The target is an NADPH-dependent FMN reductase-like domain-containing protein from Bacteroidales.

Target sequence: MKIVILTGSPRKKGNSNYLAEQFAKGANNAGHEVFVFDCVKQKVGGCLACDFCEMNGPCSQKDDFTNILRPQLETADMIVLVSPIYYYGLSSQLKAVIDRFYALNGSMRNKKSALLVTMADTNNATAFSAVDYYHALGRYLGWKNVGEVIGKGLWGKADALGSPAANNAYELGKSL

Starting nanobody, numbered sequentially along the chain: EVQLVESGGGLVQAGGSLRLSCVASGITISSNMMAWYRQPPGNERDWVATIFESNALYADSVKGRFTVSRDNAKNTLYLQMNSLEPEDTATYYCWDYDNQIWGQGTLVTVSS

Computed backbone of the complex, before any changes:
């Protein structure tokens, strides 16, 4: 199947991006097609609430969301959200991309999904609000949640290497 | 050794009920964020329910029919499944978010 991974880390070599790499490696080994979109590096503006697209049409913004990501999303079977936990939520850069789903709302329905998040905190209460948000988003879009990986206690660059979370991300991708 | 062991699966007619158990050993799960997933034959795992402290979240397909709970004295997670339907047929797994481990699974078959 075709899998689109949305990465929201400001750090190119951050721990959450490493989880995305491990997931992609596992999914590729299982014979799936993986497309990775860097929500931070690419030029994506937040939704302007202009309603030009009427939830199912061209977006007024001709940025990397429209020109690069949208064609990939329209054909995707699965969406993987990847982010550090910042202030109990997903990164602002990933959220900006999620808000742009409005232009292709119908096309975003009924996909498979997964969540990969990282945090410095070791207490899952810090991640609970982000997980609850992801579940609510999935309910609205009719997504089939196939797995969640929470990498906790990951402070510095490269702390995810060899971690249980990195292995779980790989195995989740491979199990598809 | 740390492990999760599910039990309570079996064959049941549509409209029936089952209660699944997930017993933890080598760890204490009383304060852990825990989940139930299920894997229908020939498909990927699908999220069913999550519990943390007194809060519970459910997939829309099971809301109102399934209840996740735990007994801290027995170090056990439960899934009460009521009004079972053939589409509930799957292998059910428990997941511990804190230790990031899966159980071995228990098969539930719902006949029409």
């Amino acid at each position: 199947m075709k899998i689109v991974i949305l990465t929201g880390s400001p750090r190119k070599k951050g721990n959450s991006n490493y989880l995305a790499e491990q997931f992609a490696k596992g999914a590729n080994n299982a014979g799936h097609e993986v497309f990775v979109f860097d929500c931070v590096k690419q030029k994506v503006g937040g939704c302007l609430a202009c309603d030009f697209c009427e939830m199912n049409g061209p977006c007024s913004q001709k940025d990397d969301f429209t020109n690069i990501l949208r064609p990939q999303l329209e054909t995707a079977d699965m969406i993987v959200l990847v982010s550090p936990i910042y202030y109990y939520g997903l990164s602002s850069q990933l959220k900006a991309v999620i808000d742009r789903f409005y232009a292709l709302n119908g096309s975003m329905r009924n996909k498979k999904s997964a969540l990969l998040v990282t945090m410095a905190d070791t207490n899952n209460a810090t991640a609970f609000s982000a997980v609850d948000y992801y579940h609510a988003l999935g309910r609205y879009l009719g997504w089939k949640n196939v797995g969640e990986v929470i990498g906790k206690g990951l402070w510095g660059k490269a702390d995810a290497l060899g971690s249980p979370a990195a292995n779980n991300a790989y195995e989740l991708g491979k199990s598809l | 050794e740390v492990q999760l062991v599910e039990s309570g699966g079996g064959l049941v007619q549509a409209g029936g009920s089952l209660r699944l158990s997930c017993v933890a050993s080598g760890i204490t799960i009383s304060s852990n964020m825990m989940a139930w997933y299920r894997q229908p034959p020939g498909n990927e795992r699908d999220w069913v329910a999550t519990i943390f402290e007194s809060n519970a979240l459910y997939a829309d397909s099971v809301k109102g029919r399934f209840t996740v709970s735990r007994d801290n004295a027995k170090n056990t997670l439960y899934l009460q499944m009521n009004s079972l339907e053939p589409e509930d047929t799957a292998t059910y797994y428990c997941w511990d978010y804190d230790n990031q481990i899966w159980g071995q699974g228990t098969l539930v078959t719902v006949s029409s």

Every structure and outcome here is a computer prediction, with nothing measured in the lab.

Q: What does the swap T50M, in the nanobody's CDR2, do?

A: It ranks lower than the starting design, which remains the current lead. Methionine is longer and greasier than threonine, but neither version settles into a reliable placement on the target, so no contact explains the drop.

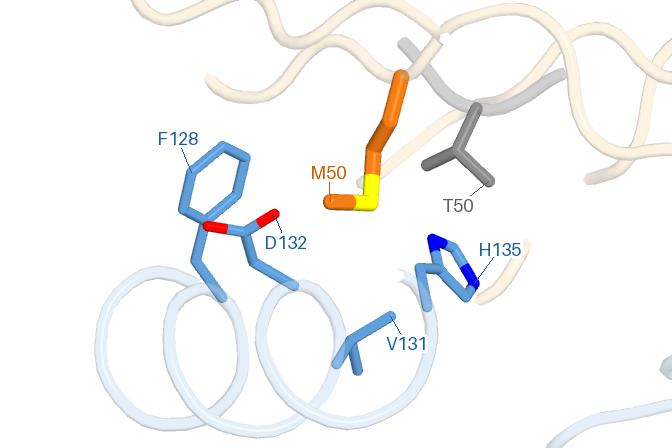
T50M beside target residues F128, V131, D132 and H135, with the old side chain gray, the new one orange and the target blue. Only one of the repeated predictions is pictured each time, with dashes for its possible hydrogen bonds; the text counts only contacts that most of the models share.

Q: What about E53D+Q100M, in CDR2 and CDR3?

A: The ranking stays about level, and the start is kept. One swap shortens an acid and the other trades an amide for a hydrophobic side chain, but the binding mode remains uncertain.

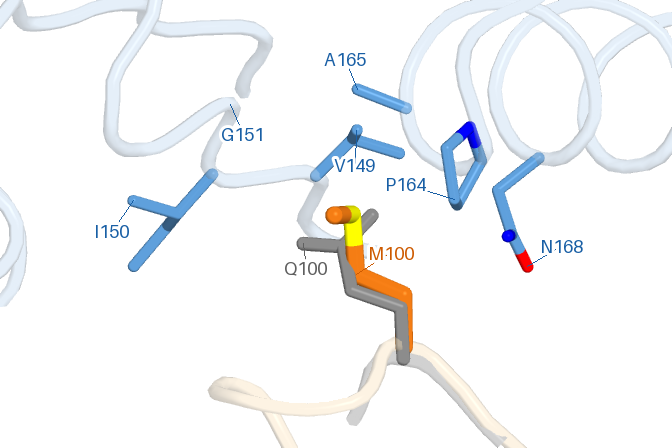
Q100M with target residues V149, I150, G151, P164, A165 and N168.

Q: How does F52Y, in CDR2, fare?

A: It scores about the same as the start and is not kept. Adding a hydroxyl to the ring is not enough to give the nanobody a dependable position.

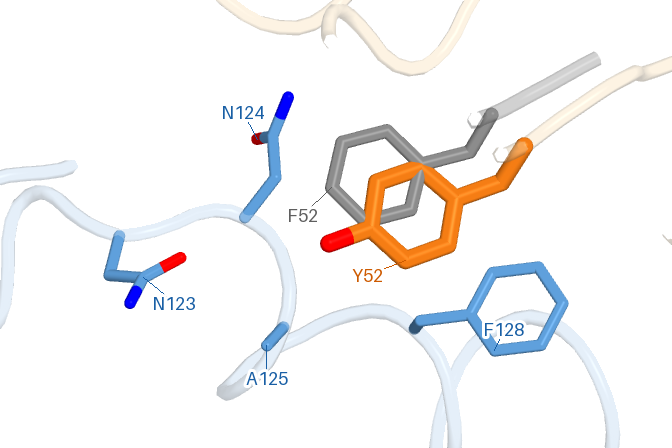
F52Y with target residues N123, N124, A125 and F128.

Q: And F52Y+Y97R, which also changes CDR3?

A: This pair ranks worse than the start. Since F52Y alone is neutral, suspicion falls on replacing the ring at 97 with a positive charge, though there are no trustworthy contacts to show why.

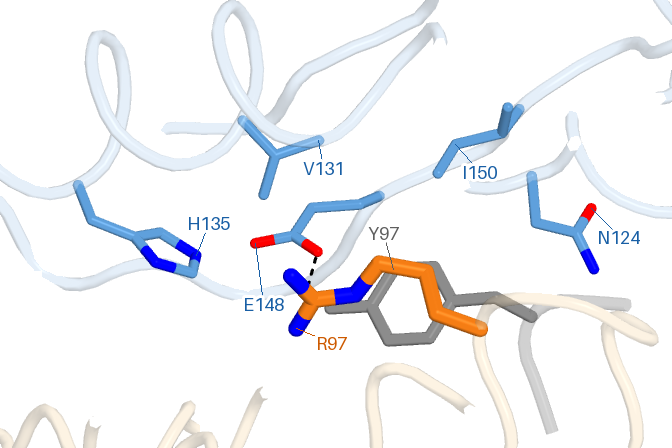
Y97R with target residues N124, V131, H135, E148 and I150.

Q: What comes of F52Y+N55R+Q100M, across CDR2 and CDR3?

A: It ranks roughly even with the start, which keeps the lead. A defined interface does appear. Y52 rests against the target's N124, A125 and F128 and hydrogen-bonds to the A125 backbone. R55 lies on the target's F128 and forms a salt bridge with D132, while M100 meets its P164 and A165. These plausible contacts bring no clear gain.

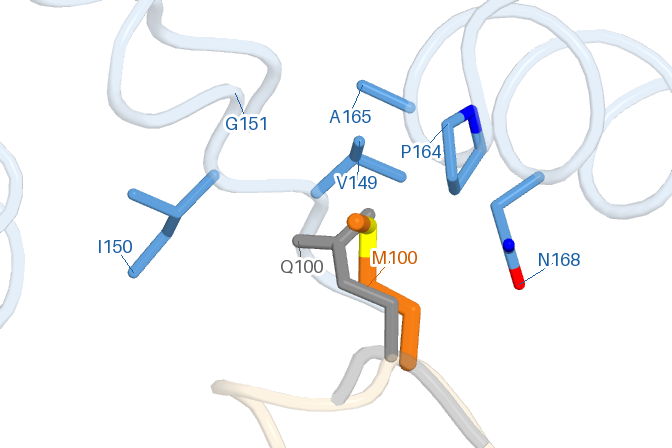
Q100M with target residues V149, I150, G151, P164, A165 and N168.

Q: What happens with F52Y+E53D+L57D, all in CDR2?

A: It ranks far higher than the start and becomes the current lead. The nanobody now has a defined position, with Y52 against the target's F128. D57 hydrogen-bonds to the target's H135 and forms a salt bridge with R139, although it also sits near the like-charged D132. D53 makes no lasting contact.

A polar residue plausibly suits this charged stretch of helix better than leucine does. L57D is the only swap not seen before, but this round cannot separate it from its partners.

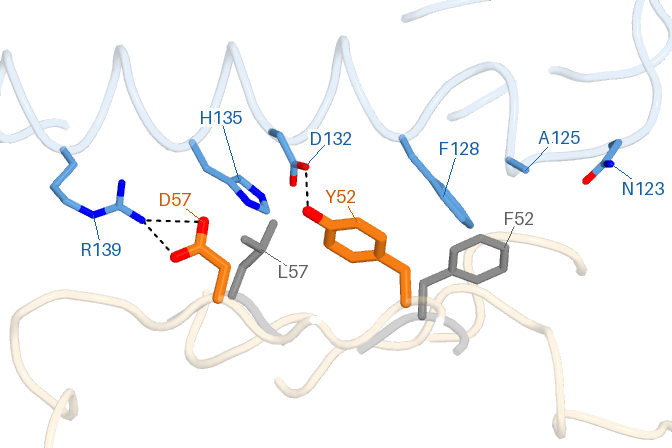
F52Y and L57D with target residues N123, A125, F128, D132, H135 and R139.

Q: How does the current lead respond to D53K+W95R, in CDR2 and CDR3?

A: The variant scores far below it and loses its defined placement. Both swaps add positive charge, and W95R removes a large ring that lay against the target's N168. Either could be responsible.

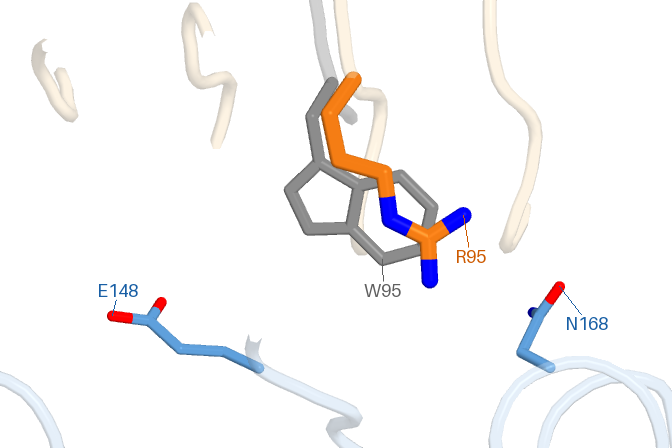
W95R with target residues E148 and N168.

Q: What about Y52F+D53S+D57V, in CDR2?

A: It ranks far worse than the lead, with no reliable binding mode. Valine cannot reproduce D57's polar bonds to the target's H135 and R139. That is a reasonable suspect, but two other residues change with it.

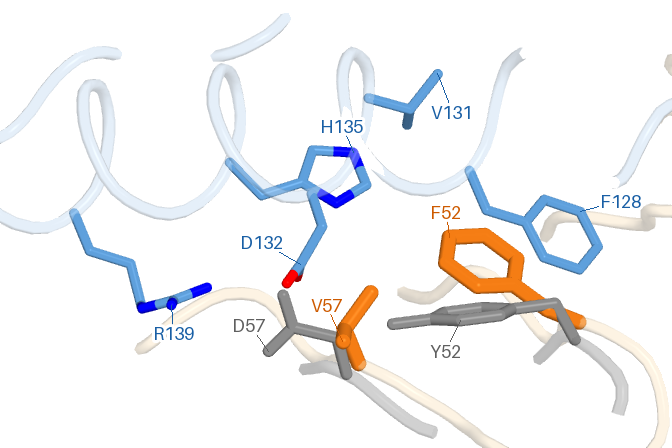
Y52F and D57V with target residues F128, V131, D132, H135 and R139.

Q: What does D53Y+D98E, in CDR2 and CDR3, do?

A: It ranks far lower than the lead, and the placement becomes uncertain. D53 had no stable contact and D98 only grazed the target's N124 and K152, so the contacts do not explain a fall this large.

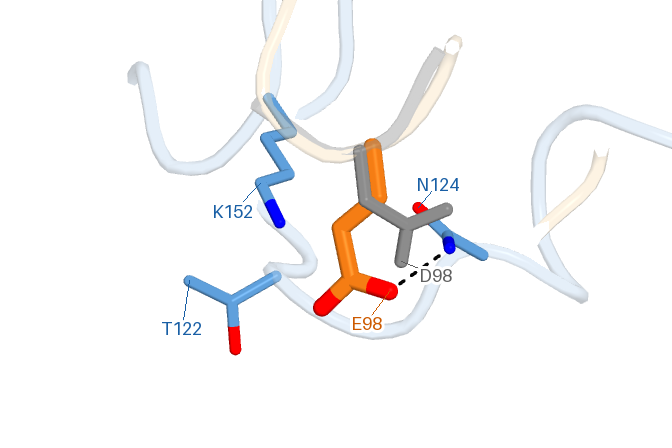
D98E with target residues T122, N124 and K152.

Q: How does Y52F fare alone?

A: It ranks about level with the lead, so Y52 stays. Phenylalanine still lies against the target's F128 and also touches A125. The hydroxyl seems dispensable in this design, which points to the swaps at 53 and 57 as the likelier trouble in Y52F+D53S+D57V.

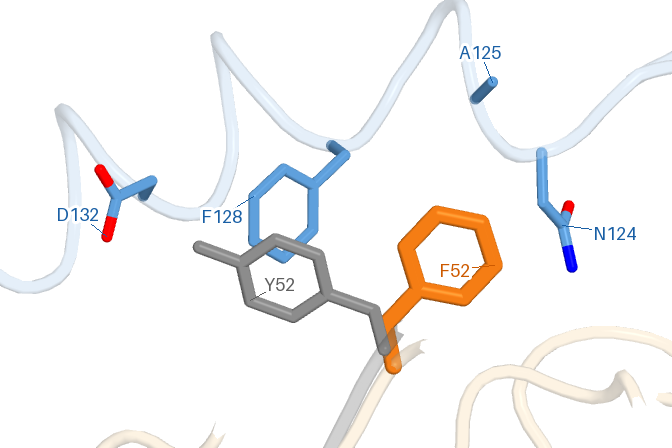
Y52F with target residues N124, A125, F128 and D132.

Q: What comes of D57S, in CDR2?

A: It scores above the lead and takes its place. Serine gives up the salt bridge, yet hydrogen-bonds to the target's H135 and R139 and nestles against H135. The likely benefit is keeping polar bonds without holding a negative charge beside the target's D132.

Other contacts shift too. The binder's N55 reaches the target's F128, Q100 trades packing on I150 for a hydrogen bond to N168, and W95 loses its close fit against N168.

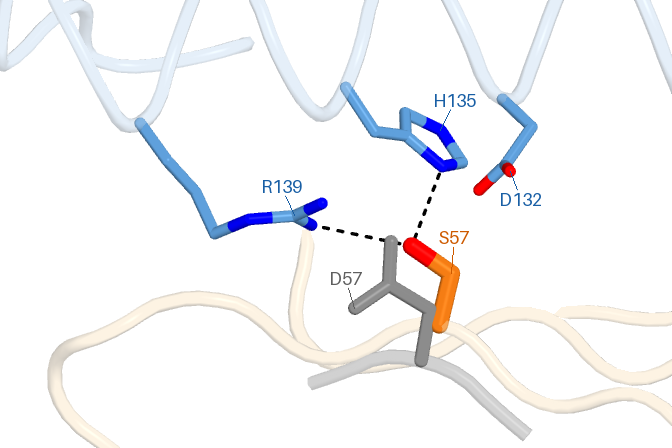
D57S with target residues D132, H135 and R139.

Q: What happens with Y52N+D98H, in CDR2 and CDR3?

A: It ranks far worse than the current lead. In that lead, Y52 covers the target's N124, A125 and F128 and bonds to the A125 backbone, while D98 hydrogen-bonds to N124 and forms a salt bridge with K152. N52 holds no stable contact, and H98 merely brushes the target's T122, N124 and K152.

Hydrogen bonds also vanish from the binder's Y37 to the target's E148, and from S57 and Y58 to R139. Losing the ring, the acid or both appears to loosen the wider interface.

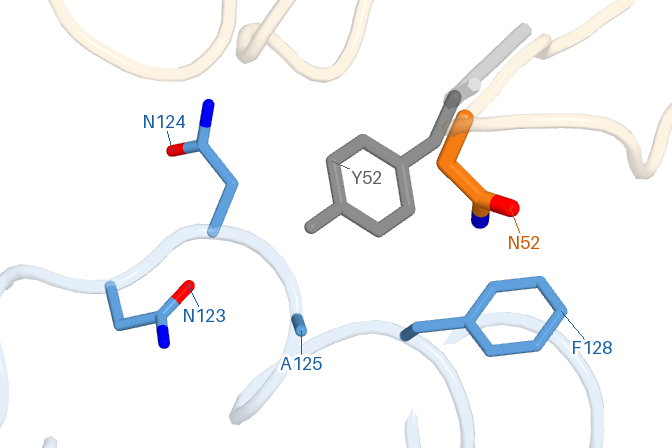
Y52N with target residues N123, N124, A125 and F128.

Q: What does Y58P, in CDR2, do?

A: It ranks lower than the lead, although the backbone hydrogen bond to the target's R139 survives. The binder's S31 loses its bond to the target's N124, N55 leaves F128, and Q100 moves from P164 to I150, while E44 gains contact with V146. Proline's constrained backbone may shift how the nanobody sits.

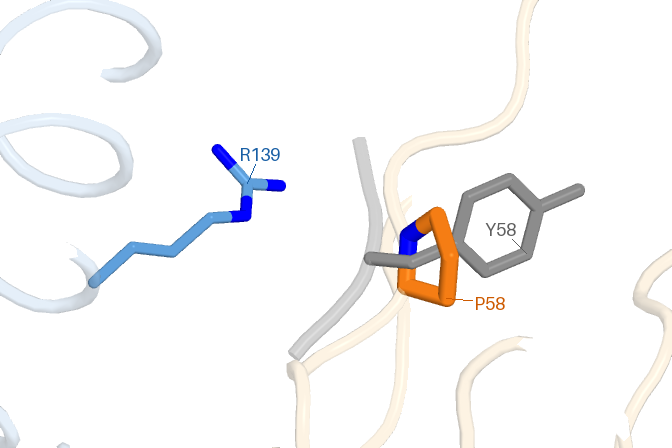
Y58P with target residue R139.

Q: How does S57Y, in CDR2, fare?

A: It scores far below the lead, with no dependable placement. Tyrosine has a hydroxyl too, but carries it at the end of a bulky ring. It probably cannot fit where serine bonds to the target's H135 and R139.

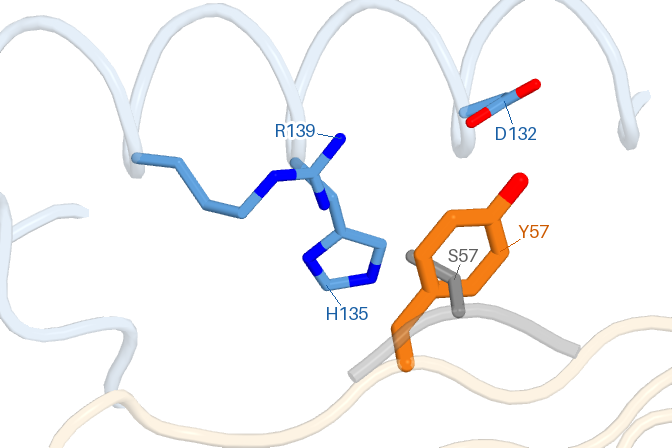
S57Y with target residues D132, H135 and R139.

Q: What about W95I, in CDR3?

A: It ranks far lower than the lead. W95 only skims the target's E148 and N168, and isoleucine makes no lasting contact. So small a change in contacts hardly explains the result; tryptophan may instead support the shape of the binder's own loop.

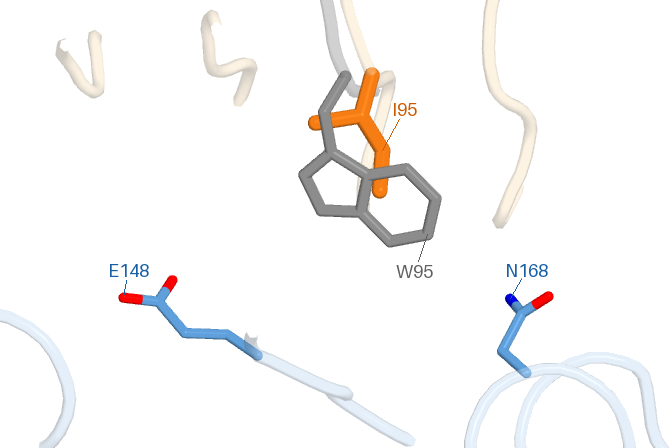
W95I with target residues E148 and N168.

Q: What comes of Y52F+S54T+S57L, in CDR2?

A: The variant ranks far worse than the lead and has no reliable position. Leucine cannot make serine's bonds to the target's H135 and R139, consistent with a need for a small polar residue at 57. However, F52 also lacks the hydroxyl that bonded to the target's A125, and the effect of changing S54, which had no stable contact, is unknown.

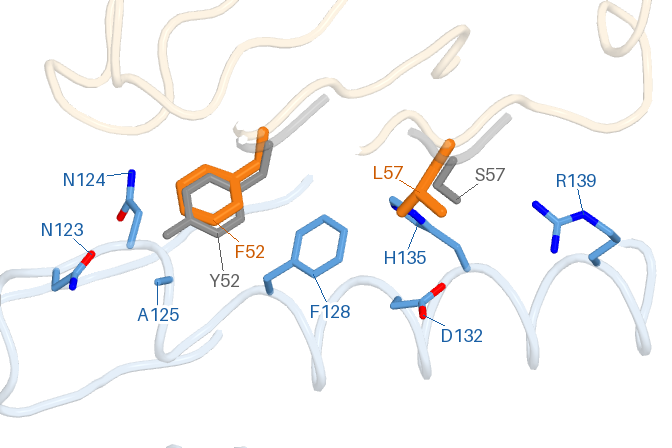
Y52F and S57L with target residues N123, N124, A125, F128, D132, H135 and R139.

Q: What happens with N55R+Q100M, in CDR2 and CDR3?

A: It ranks higher and becomes the current lead. R55 lies on the target's F128, as asparagine did, this time without a salt bridge to D132. Q100 touched the target's P164 and hydrogen-bonded to N168 and the I150 backbone; M100 gives up those bonds and sits against P164 and A165.

Methionine plausibly suits that nonpolar patch, and arginine offers the F128 ring more surface, but neither swap can take the credit alone. The same pair, with F52Y, brought no gain on the starting design, so context seems to matter.

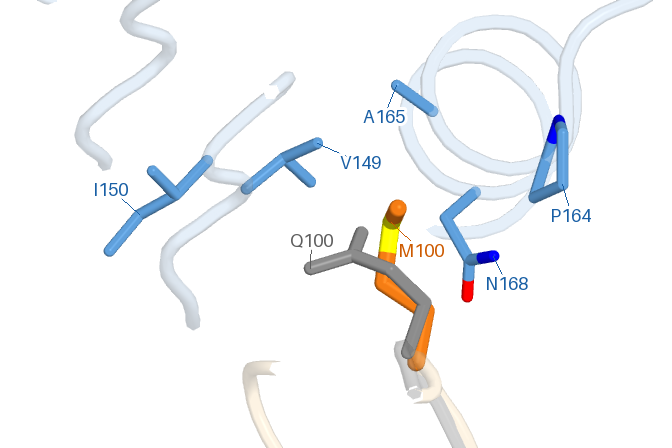
Q100M with target residues V149, I150, P164, A165 and N168.

Q: How does Y52F+Y97M, in CDR2 and CDR3, fare?

A: It ranks below the lead and is not kept. Both new residues keep their packing, F52 on the target's N124, A125 and F128 and M97 on E148 and I150. The tyrosines' hydrogen bonds to the A125 backbone and to E148 are gone, and the binder's M33 loses contact with the target's V131 and I150.

Y52F was neutral earlier, which casts suspicion on Y97M. That earlier lead lacked the A125 bond, though, so both swaps may contribute.

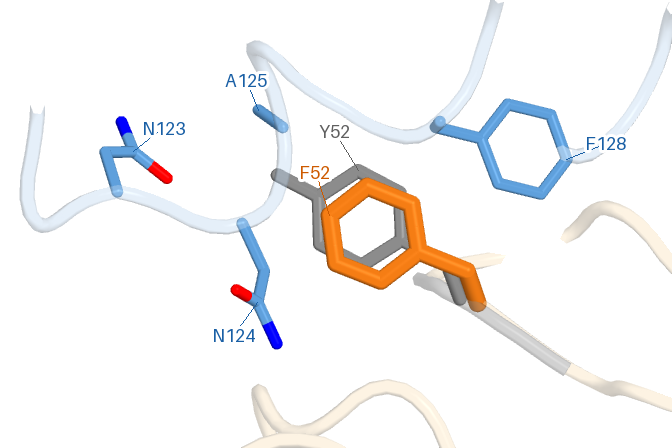
Y52F with target residues N123, N124, A125 and F128.

Q: Which design is best overall?

A: The one carrying F52Y+E53D+N55R+L57S+Q100M. It ranks far above the start, and its predicted interface is moderately confident.

Final sequence: EVQLVESGGGLVQAGGSLRLSCVASGITISSNMMAWYRQPPGNERDWVATIYDSRASYADSVKGRFTVSRDNAKNTLYLQMNSLEPEDTATYYCWDYDNMIWGQGTLVTVSS

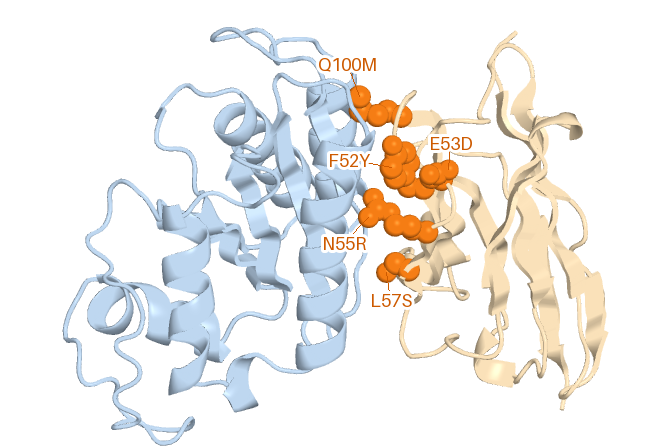
The final complex, with the target pale blue, the binder pale orange and the side chains that differ from the start as orange spheres.

Q: What does this target want from a binder?

A: The predictions favor an aromatic ring at binder position 52 against the target's F128, flanked by M33 and R55. At 57 they favor a small polar side chain that can bond to the target's H135 and R139, with neutral serine ahead of aspartate, probably because the target's D132 is close.

In CDR3, the favored set is tryptophan at 95, tyrosine at 97 against the target's E148 and I150, aspartate at 98 facing N124 and K152, and methionine at 100 on P164 and A165. Only the tryptophan is tested alone. The framework also contributes in the model, with Y37, E44, D46 and W47 meeting the target's K112, H135, L176 and the stretch from K144 to E148.

The predictions argue against bulky or hydrophobic residues at 57, proline at 58, and giving up the rings at 52, 95 or 97. Residues with little contact also call for care: W95I alone is very costly, and every variant that replaces D53 ranks far lower, though always alongside other swaps.